The target was an acetyltransferase from Weissella ceti.

Target sequence: MKLEQMNQENETYWWSVYDAAFPPHETLPFDLMKKMVKRSEDVHMAVIMDDTQQVGVTLYVTLPDEQVFVLFLAIDPTLQGNGLGSRVLELLKTTYPGGVMLECEELGLNSDNETQRERRYAFYQRNGLMDSGYITDNPAGTFHLMRSNAKMTTIRLKDAMSLLGLETKVY

Starting minibinder sequence: VLELIDFVPFRSGFGDFYKFYLKFTDGDKTVSFPVYILAKNFKNRKEAEERFRRFFETLRNWAKLLLEDE

The two are predicted to dock like this:
């Protein structure tokens, strides 16, 4: 697998997967995300490739020491469950050996989707992204900060969020 | 100046939301963009304004970025 940076030829695919995968309150405008990429060498939008096949999309921020913060990660909804999510997380961990960190929706809030939150949380843990014990608060809600390496700091998270224009509160 | 306009119900395949626009004015330049919130979390415009006041700097940063010239 590899990450192919978004360009004129694949951006329609990128948006189509993103729009299908994320609820409205968690989304950013496409033009805003493209300007984040244009403004910083460390902000990337990429199509996830399995050989020649497009299988998903991501928006991520590269950090010092081969670390990465993943803001958005989605598998193409037209592809049937066949372990693609685990293979993508393995791709990210091998590409960024300093560690991978991301947010997943906070558990225990008696939400309508609590079972799906629990499954996603467990999925990340099975793939080596452990709960840091920190909670992030942003416009979309509150999230567990998940990381593959305990050396990844909340300072690195705030650096990534700053490049995304986010004033993130961490508890 | 950042202001919230056009607060209305919005239903999607992901559930029930409220949709509104954040309108940002900086001198003669203006941008607006849609924002969505889960309907069950916010009952009225006042509650939505209180939530987004917590994130005023974030929303202003995003609006300014959308206004940037090429």
């Amino acid at each position: 697998m590899k990450l192919e940076q978004m360009n004129q030829e694949n951006e329609t695919y990128w948006w189509s997967v993103y729009d299908a995968a994320f609820p409205p309150h968690e989304t950013l405008p496409f033009d805003l995300m493209k300007k984040m990429v244009k403004r910083s060498e460390d902000v990337h939008m990429a199509v996830i490739m399995d050989d020649t096949q497009q299988v998903g999309v991501t928006l991520y921020v590269t950090l010092p020491d081969e670390q990465v913060f993943v803001l958005f990660l989605a598998i193409d909804p037209t592809l049937q469950g066949n372990g693609l999510g685990s293979r993508v997380l393995e791709l990210l961990k091998t590409t960024y050996p300093g560690g991978v960190m991301l947010e997943c929706e906070e558990l225990g809030l008696n939400s309508d989707n609590e079972t799906q939150r629990e499954r996603r949380y467990a999925f990340y843990q099975r793939n080596g992204l452990m709960d840091s014990g920190y909670i992030t608060d942003n416009p979309a809600g509150t999230f567990h900060l998940m990381r593959s390496n305990a050396k990844m700091t909340t300072i690195r998270l705030k650096d990534a969020m700053s490049l995304l224009g986010l004033e993130t509160k961490v508890y | 100046v950042l202001e919230l306009i056009d607060f209305v119900p919005f239903r999607s395949g992901f559930g029930d939301f409220y949709k509104f626009y954040l309108k940002f004015t900086d001198g003669d330049k203006t941008v607006s963009f849609p924002v969505y919130i889960l309907a069950k979390n916010f009952k009225n415009r006042k509650e939505a304004e209180e939530r987004f006041r917590r994130f005023f700097e974030t929303l202003r940063n995003w609006a300014k970025l959308l206004l940037e010239d090429e």

All structures and binding outcomes here are computer predictions, and none was measured.

## Mutant 1: Larger rings on strand 4

F33W/I37F was computed to be unfavorable relative to the starting design, which served as the first reference. The binder's Phe33 had packed against the target's Pro29, but tryptophan only grazed it. Phe37 brushed the target's His25 and Pro139, a small addition to the faint His25 contact of Ile37. Two larger side chains thus produced less firm packing, which may explain the result.

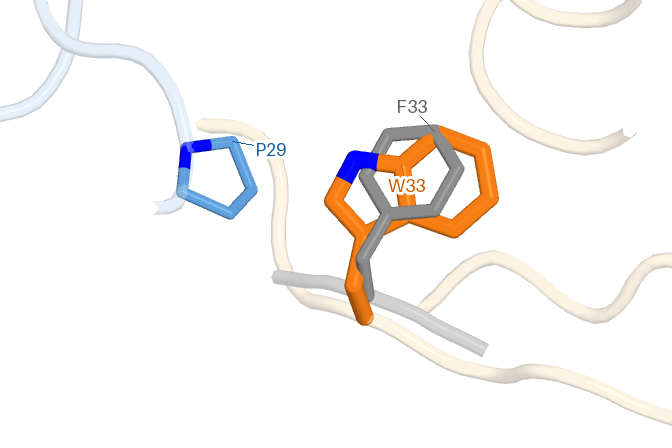
F33W beside the target's Pro29, with the old side chain gray, the new one orange and target residues blue. Throughout, dashed lines are the polar contacts of just the one model drawn; the text counts only contacts that most of the models share.

## Mutant 2: Strands 3 and 4

F17W/I37F was a far poorer predicted binder. In the reference, the binder's Phe17 lay against the target's Pro24 and His25, with Ile37 at the fringe of His25. The mutant could not be placed on the target with confidence, so there were no new contacts to interpret.

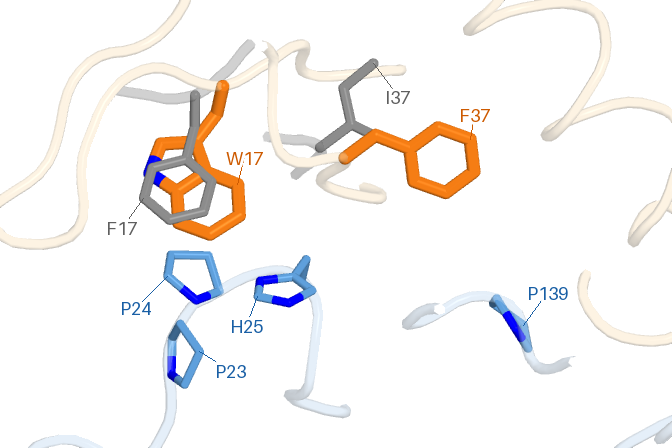
F17W/I37F with the target's Pro23, Pro24, His25 and Pro139.

## Mutant 3: Strand 4 and the tail

Y36K/E70Q gave a poorer predicted binder. The binder's Tyr36 had covered the target's Pro24 and His25, whereas lysine kept only Pro24. Gln70 lost a glancing contact with the target's Lys38, which paired with the binder's Asp69 instead. A flexible lysine was plausibly a weak substitute for a flat ring against histidine, although the edits were not separated.

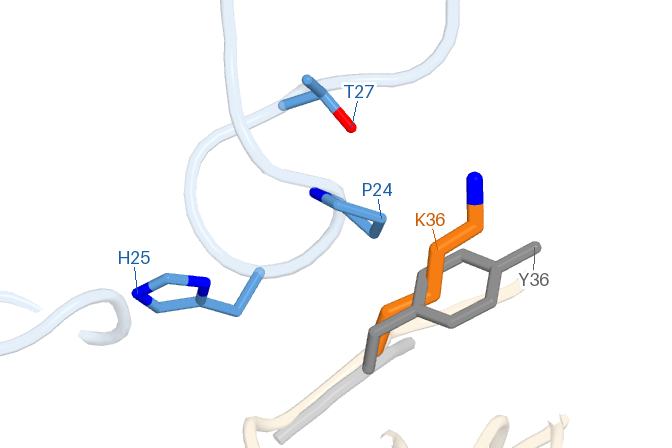
Y36K with the target's Pro24, His25 and Thr27.

## Mutant 4: Strand, loop and helix

S12F/F14W/T58Q was computed to be strongly unfavorable. On the binder, Ser12 had skimmed the target's Pro24, and Phe14 had rested on the stretch from Ala21 to Pro24. Thr58, in the binder's helix, had packed on the target's Leu166 and hydrogen-bonded to the Glu167 backbone. Every edit added bulk, so crowding was conceivable, but no reliable complex emerged to show it.

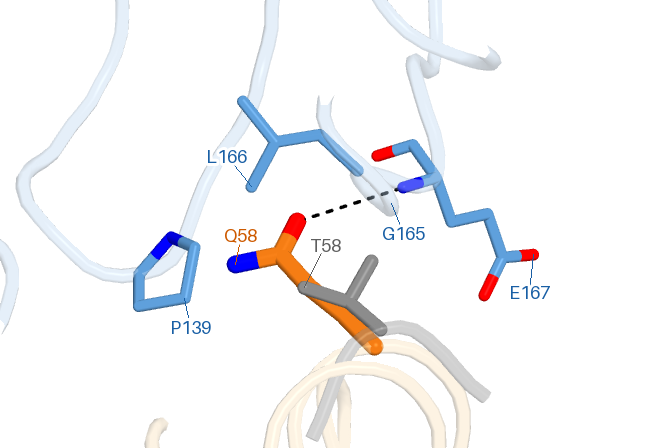
T58Q with the target's Pro139, Gly165, Leu166 and Glu167.

## Mutant 5: The helix and the tail

F55H/L65I/E70D was a better predicted binder and became the reference. The binder's His55 kept the packing of Phe55 against the target's Asp137, Asn138 and Pro139, and added hydrogen bonds to Asp137 and the Asn138 backbone. A ring with polar nitrogens seemed well suited to this partly polar patch.

The binder's Ile65 stayed on the target's Leu32 and reached Arg39, while the contacts of Leu65 with Lys35 and Met36 dropped away. Asp70 turned a light touch on the target's Lys38 into a backbone hydrogen bond. His55 offered the clearest chemical explanation, but the gain belonged to the edits jointly.

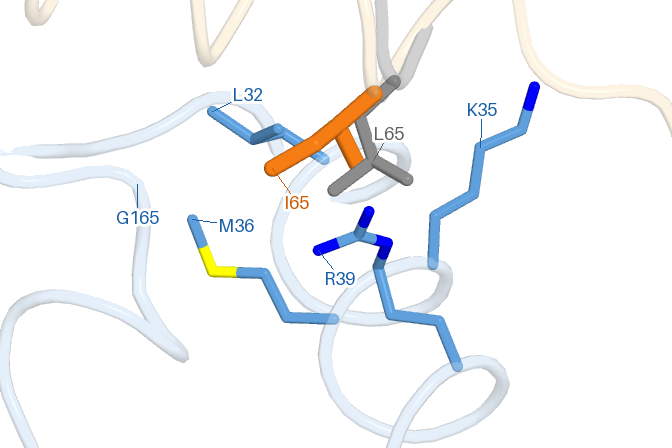
L65I with the target's Leu32, Lys35, Met36, Arg39 and Gly165.

## Mutant 6: A loop and strand 3

F14K/L22V was computed to be favorable, and both edits were carried into the new reference. Like the phenylalanine before it, the binder's Lys14 packed along the target's Phe22, Pro23 and Pro24. It also hydrogen-bonded to the backbone of Asp19, Ala20 and Phe22, where a helix ends and exposed carbonyls can welcome an amino group. Binder position 22 had no lasting target contact with either side chain, but an indirect effect remained possible, so the lysine could not be given sole credit.

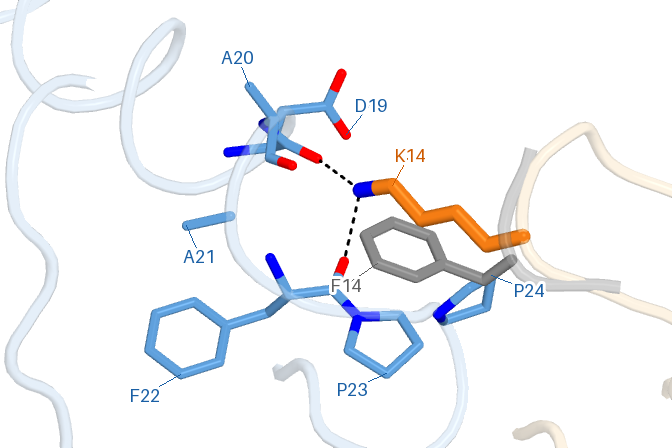
F14K with the target's Asp19 through Pro24.

## Mutant 7: Strand 4 and the following loop

I37F/N41S yielded a poorer predicted binder. The binder's Phe37 packed against the target's Pro139, where Ile37 had only brushed His25, and position 41 stayed clear of the target. These contacts did not explain the decline. I37F had now appeared in three poorer mutants, which cast suspicion on it, though it always came with another edit.

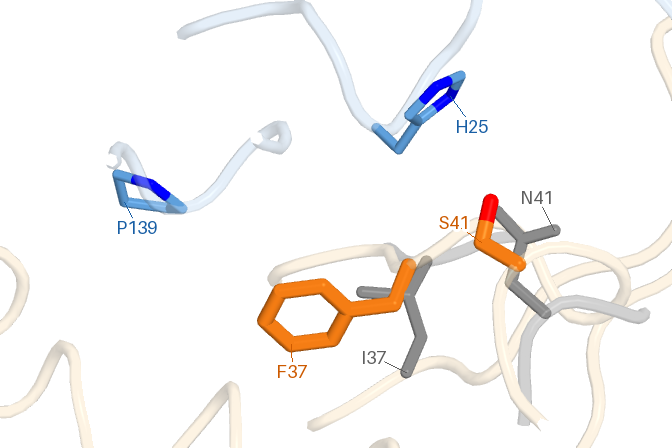
I37F/N41S with the target's His25 and Pro139.

## Mutant 8: Strand 2, the helix end and the tail

For F10K/L66F/D70Y, the computed effect was strongly unfavorable. The binder's Lys10 lost the slight contact of Phe10 with the target's Pro24. Phe66 kept the contacts of Leu66 with the target's Asp31, Leu32 and Lys35, and added Pro29. Asp70, which in the current reference formed a salt bridge with the target's Lys35, became a tyrosine lying against Arg39. Losing that charge pair may have mattered, as may the binder's Trp62 slipping off the target's Pro139.

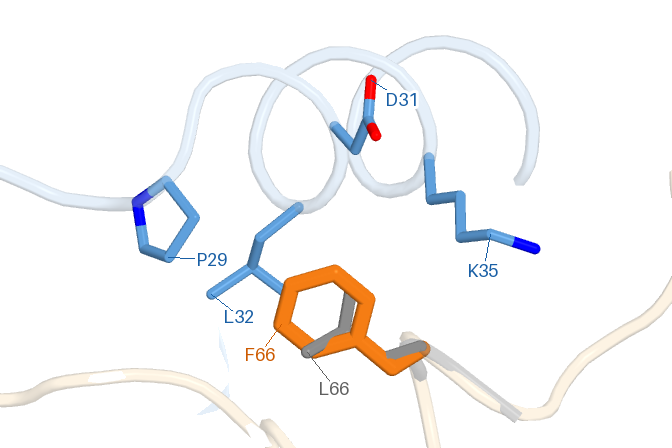
L66F with the target's Pro29, Asp31, Leu32 and Lys35.

## Mutant 9: Two leucines

L38M/L66Y was a poorer predicted binder than the reference. The binder's Met38 packed on the target's His25 just as leucine had. Tyr66 kept the target's Leu32 and Lys35 but traded Asp31 for Pro29. The binder's Phe33 lost Pro29, and its Trp62 again lost Pro139, suggesting that a ring at position 66 disturbed neighboring packing.

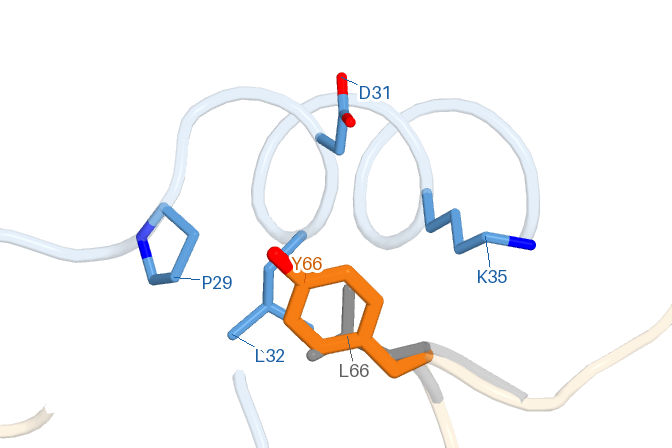
L66Y with the target's Pro29, Asp31, Leu32 and Lys35.

## Mutant 10: Along the helix

R54K/N61T/L66F was computed to be unfavorable. The binder's Lys54 gained a salt bridge with the target's Asp137, where Arg54 had merely grazed Lys169. Thr61 still touched the target's Gly165 but lacked the hydrogen bonds of Asn61 to that backbone and to Glu167. Phe66 reached the target's Pro29 while losing the backbone bond with Lys35. The binder's Trp62 left Pro139, as with every ring tried at position 66, so either this shift or the missing hydrogen bonds could have been costly.

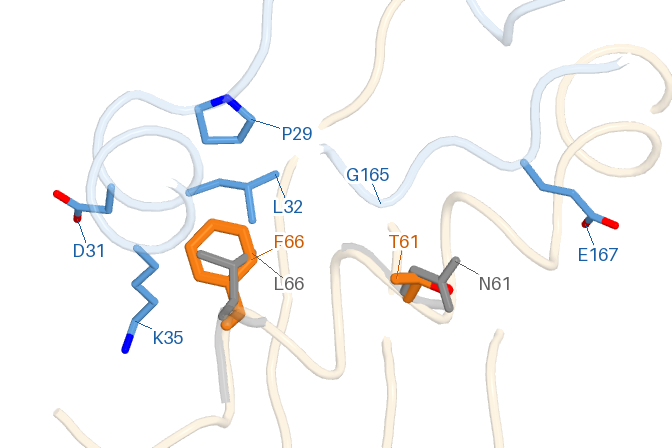
L66F and N61T with the target's Pro29, Asp31, Leu32, Lys35, Gly165 and Glu167.

## Mutant 11: Smaller hydrophobic side chains

A far poorer predicted binder resulted from F33L/I65V. The binder's Leu33 still met the target's Pro29, and Val65 met Leu32, Lys35 and Arg39, as Ile65 did in this reference. Elsewhere, the binder's Arg51 lost the target's Gly141, and its Glu68 stopped packing on Arg39. Smaller side chains may have buried less surface against the same partners, but the contacts hardly accounted for so large a drop.

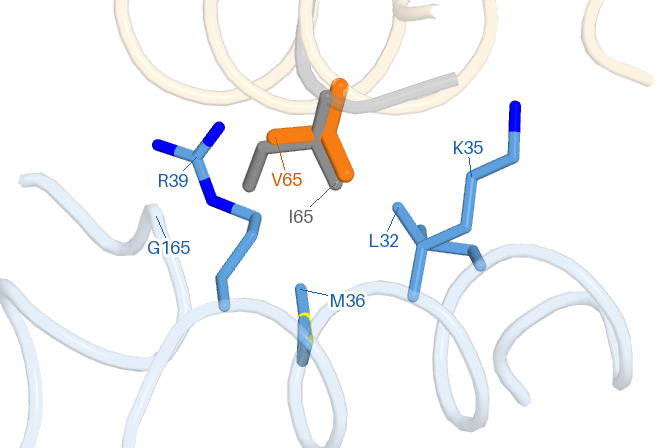
I65V with the target's Leu32, Lys35, Met36, Arg39 and Gly165.

## Mutant 12: Strand 3 and the tail

F17W/E68L was computed to be about neutral, and the reference stayed. The binder's Trp17 retained packing on the target's Pro24 and His25 and added a hydrogen bond to His25. Leu68 gave up the salt bridge of Glu68 with the target's Arg39, while the binder's Lys14 lost some backbone bonds. Gains and losses may have cancelled. Tryptophan at position 17 was tolerated here, despite its presence in mutant 2.

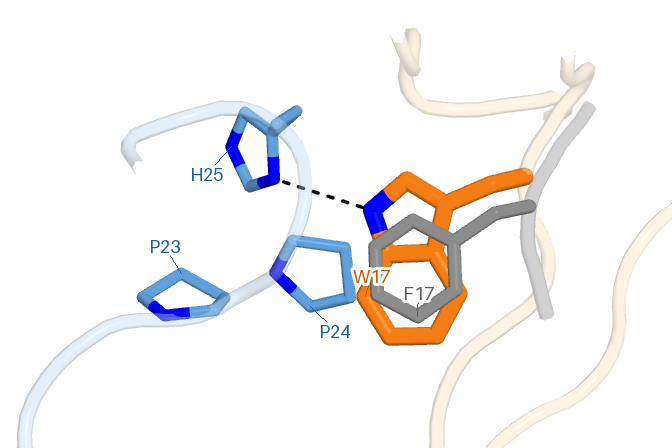
F17W with the target's Pro23, Pro24 and His25.

## Mutant 13: Two basic residues

K14V/R54D left predicted binding essentially unchanged and was not kept. The binder's Val14 lost all the lysine's hydrogen bonds and only skimmed the target's Pro23 and Pro24. Asp54, like Arg54, hardly reached the target's Lys169. Unless the charge reversal compensated, the bonds made by Lys14 were worth less than their tidy appearance in mutant 6 had suggested.

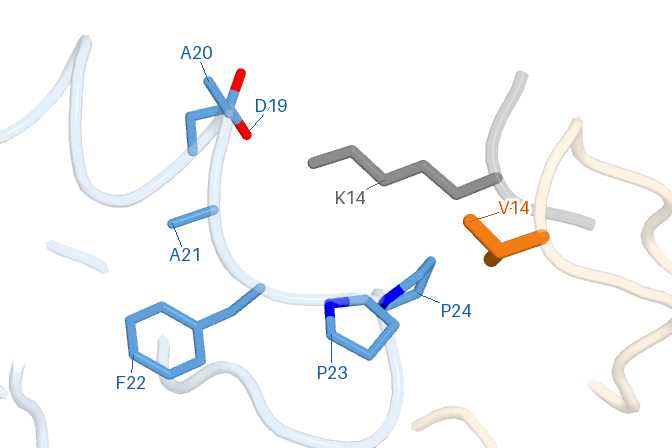
K14V with the target's Asp19 through Pro24.

## Mutant 14: Strand 4, its loop and the helix

With I37H/K40R/R54A, predicted binding was again comparable, and the reference was retained. The binder's His37 only brushed the target's His25 and Pro139, much like the marginal isoleucine. Arg40 preserved the salt bridge of Lys40 with the target's Asp112, and Ala54 shed a faint contact with Lys169. The one firm interaction survived, which probably explained the tolerance.

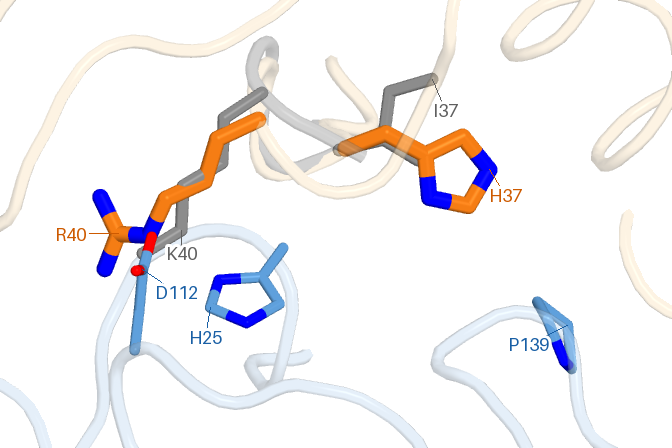
K40R and I37H with the target's His25, Asp112 and Pro139.

## Mutant 15: Charges on the helix

R51N/R54K/E57N was computed to be roughly neutral and was not adopted. The binder's Asn51 lost the salt bridge of Arg51 with the target's Asp137 and its bonds to the Asn138 and Gly141 backbone. Lys54 only grazed Asp137, and the binder's His55 lost its hydrogen bond there. Asn57, however, replaced the like-charge pairing of Glu57 and the target's Glu167 with a hydrogen bond. Either that relief offset the losses, or these polar contacts contributed little.

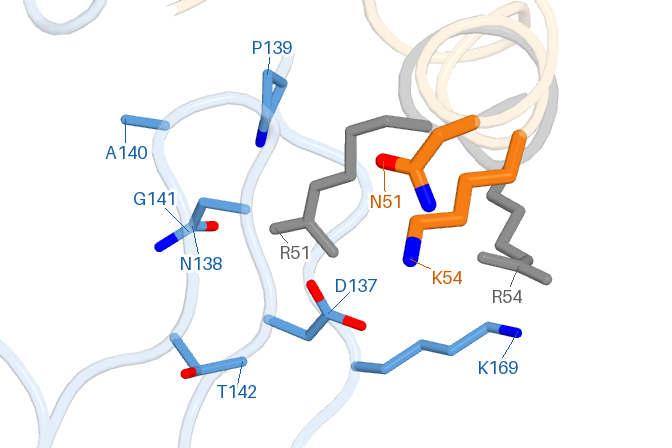
R51N and R54K with the target's Asp137 through Thr142 and Lys169.

## Mutant 16: A hydroxyl and a charge reversal

F52Y/E57K was neither a better nor a poorer predicted binder, so the reference stood. The binder's Tyr52 packed on the target's Pro139, which Phe52 had only brushed. Lys57 removed the like-charge pairing with the target's Glu167 but formed no salt bridge. The lack of benefit suggested that this repulsion had been mild.

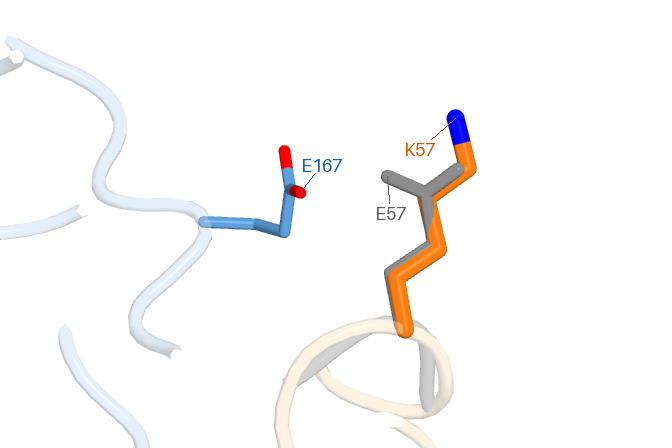
E57K with the target's Glu167.

## The resulting design

The best design was mutant 6, carrying F14K/L22V/F55H/L65I/E70D. It was a far better predicted binder than the start, with a confidently modelled interface.

Final sequence: VLELIDFVPFRSGKGDFYKFYVKFTDGDKTVSFPVYILAKNFKNRKEAEERFRRHFETLRNWAKILLEDD

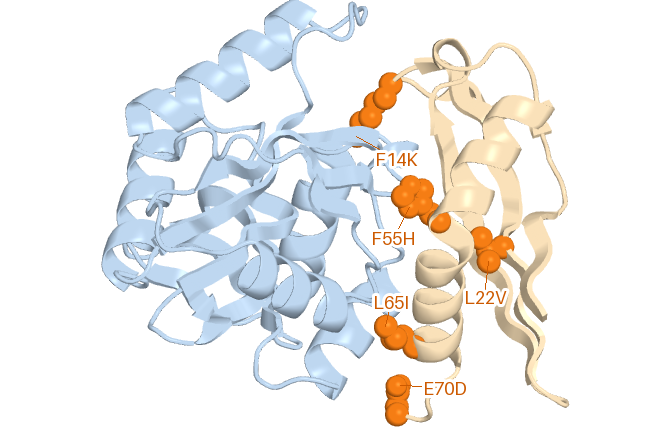
The final complex, with the target pale blue, the binder pale orange and side chains that differ from the start as orange spheres.

## What the predictions favored

Every mutant combined edits, so these preferences were inferences. On the binder's sheet, the predictions favored aromatic rings at positions 17 and 36, with Leu38, over the target's Pro24 and His25, and Phe33 against Pro29. Either lysine or arginine at binder position 40 paired with the target's Asp112.

Along the binder's helix, they favored a polar ring, His55, against the target's Asp137 to Pro139, and the hydrogen-bonding Thr58 and Asn61 along Gly165 to Glu167. The binder's Trp62, never varied, spanned the target's Leu28, Leu32, Pro139 and Leu166. Beyond it, the aliphatic Ile65 and Leu66 covered the target's Leu32, and the acidic Asp70 met Lys35. Binder positions 14, 51, 54, 57 and 68 appeared more forgiving, despite their polar contacts.

The predictions argued against phenylalanine at binder position 37, rings at 66, resizing Phe33, shrinking Ile65, removing the ring at 36 and enlarging positions 12, 14 and 58 together. Overall, they favored side chains sized to preserve the existing packing, and an extra contact alone was no assurance of better predicted binding.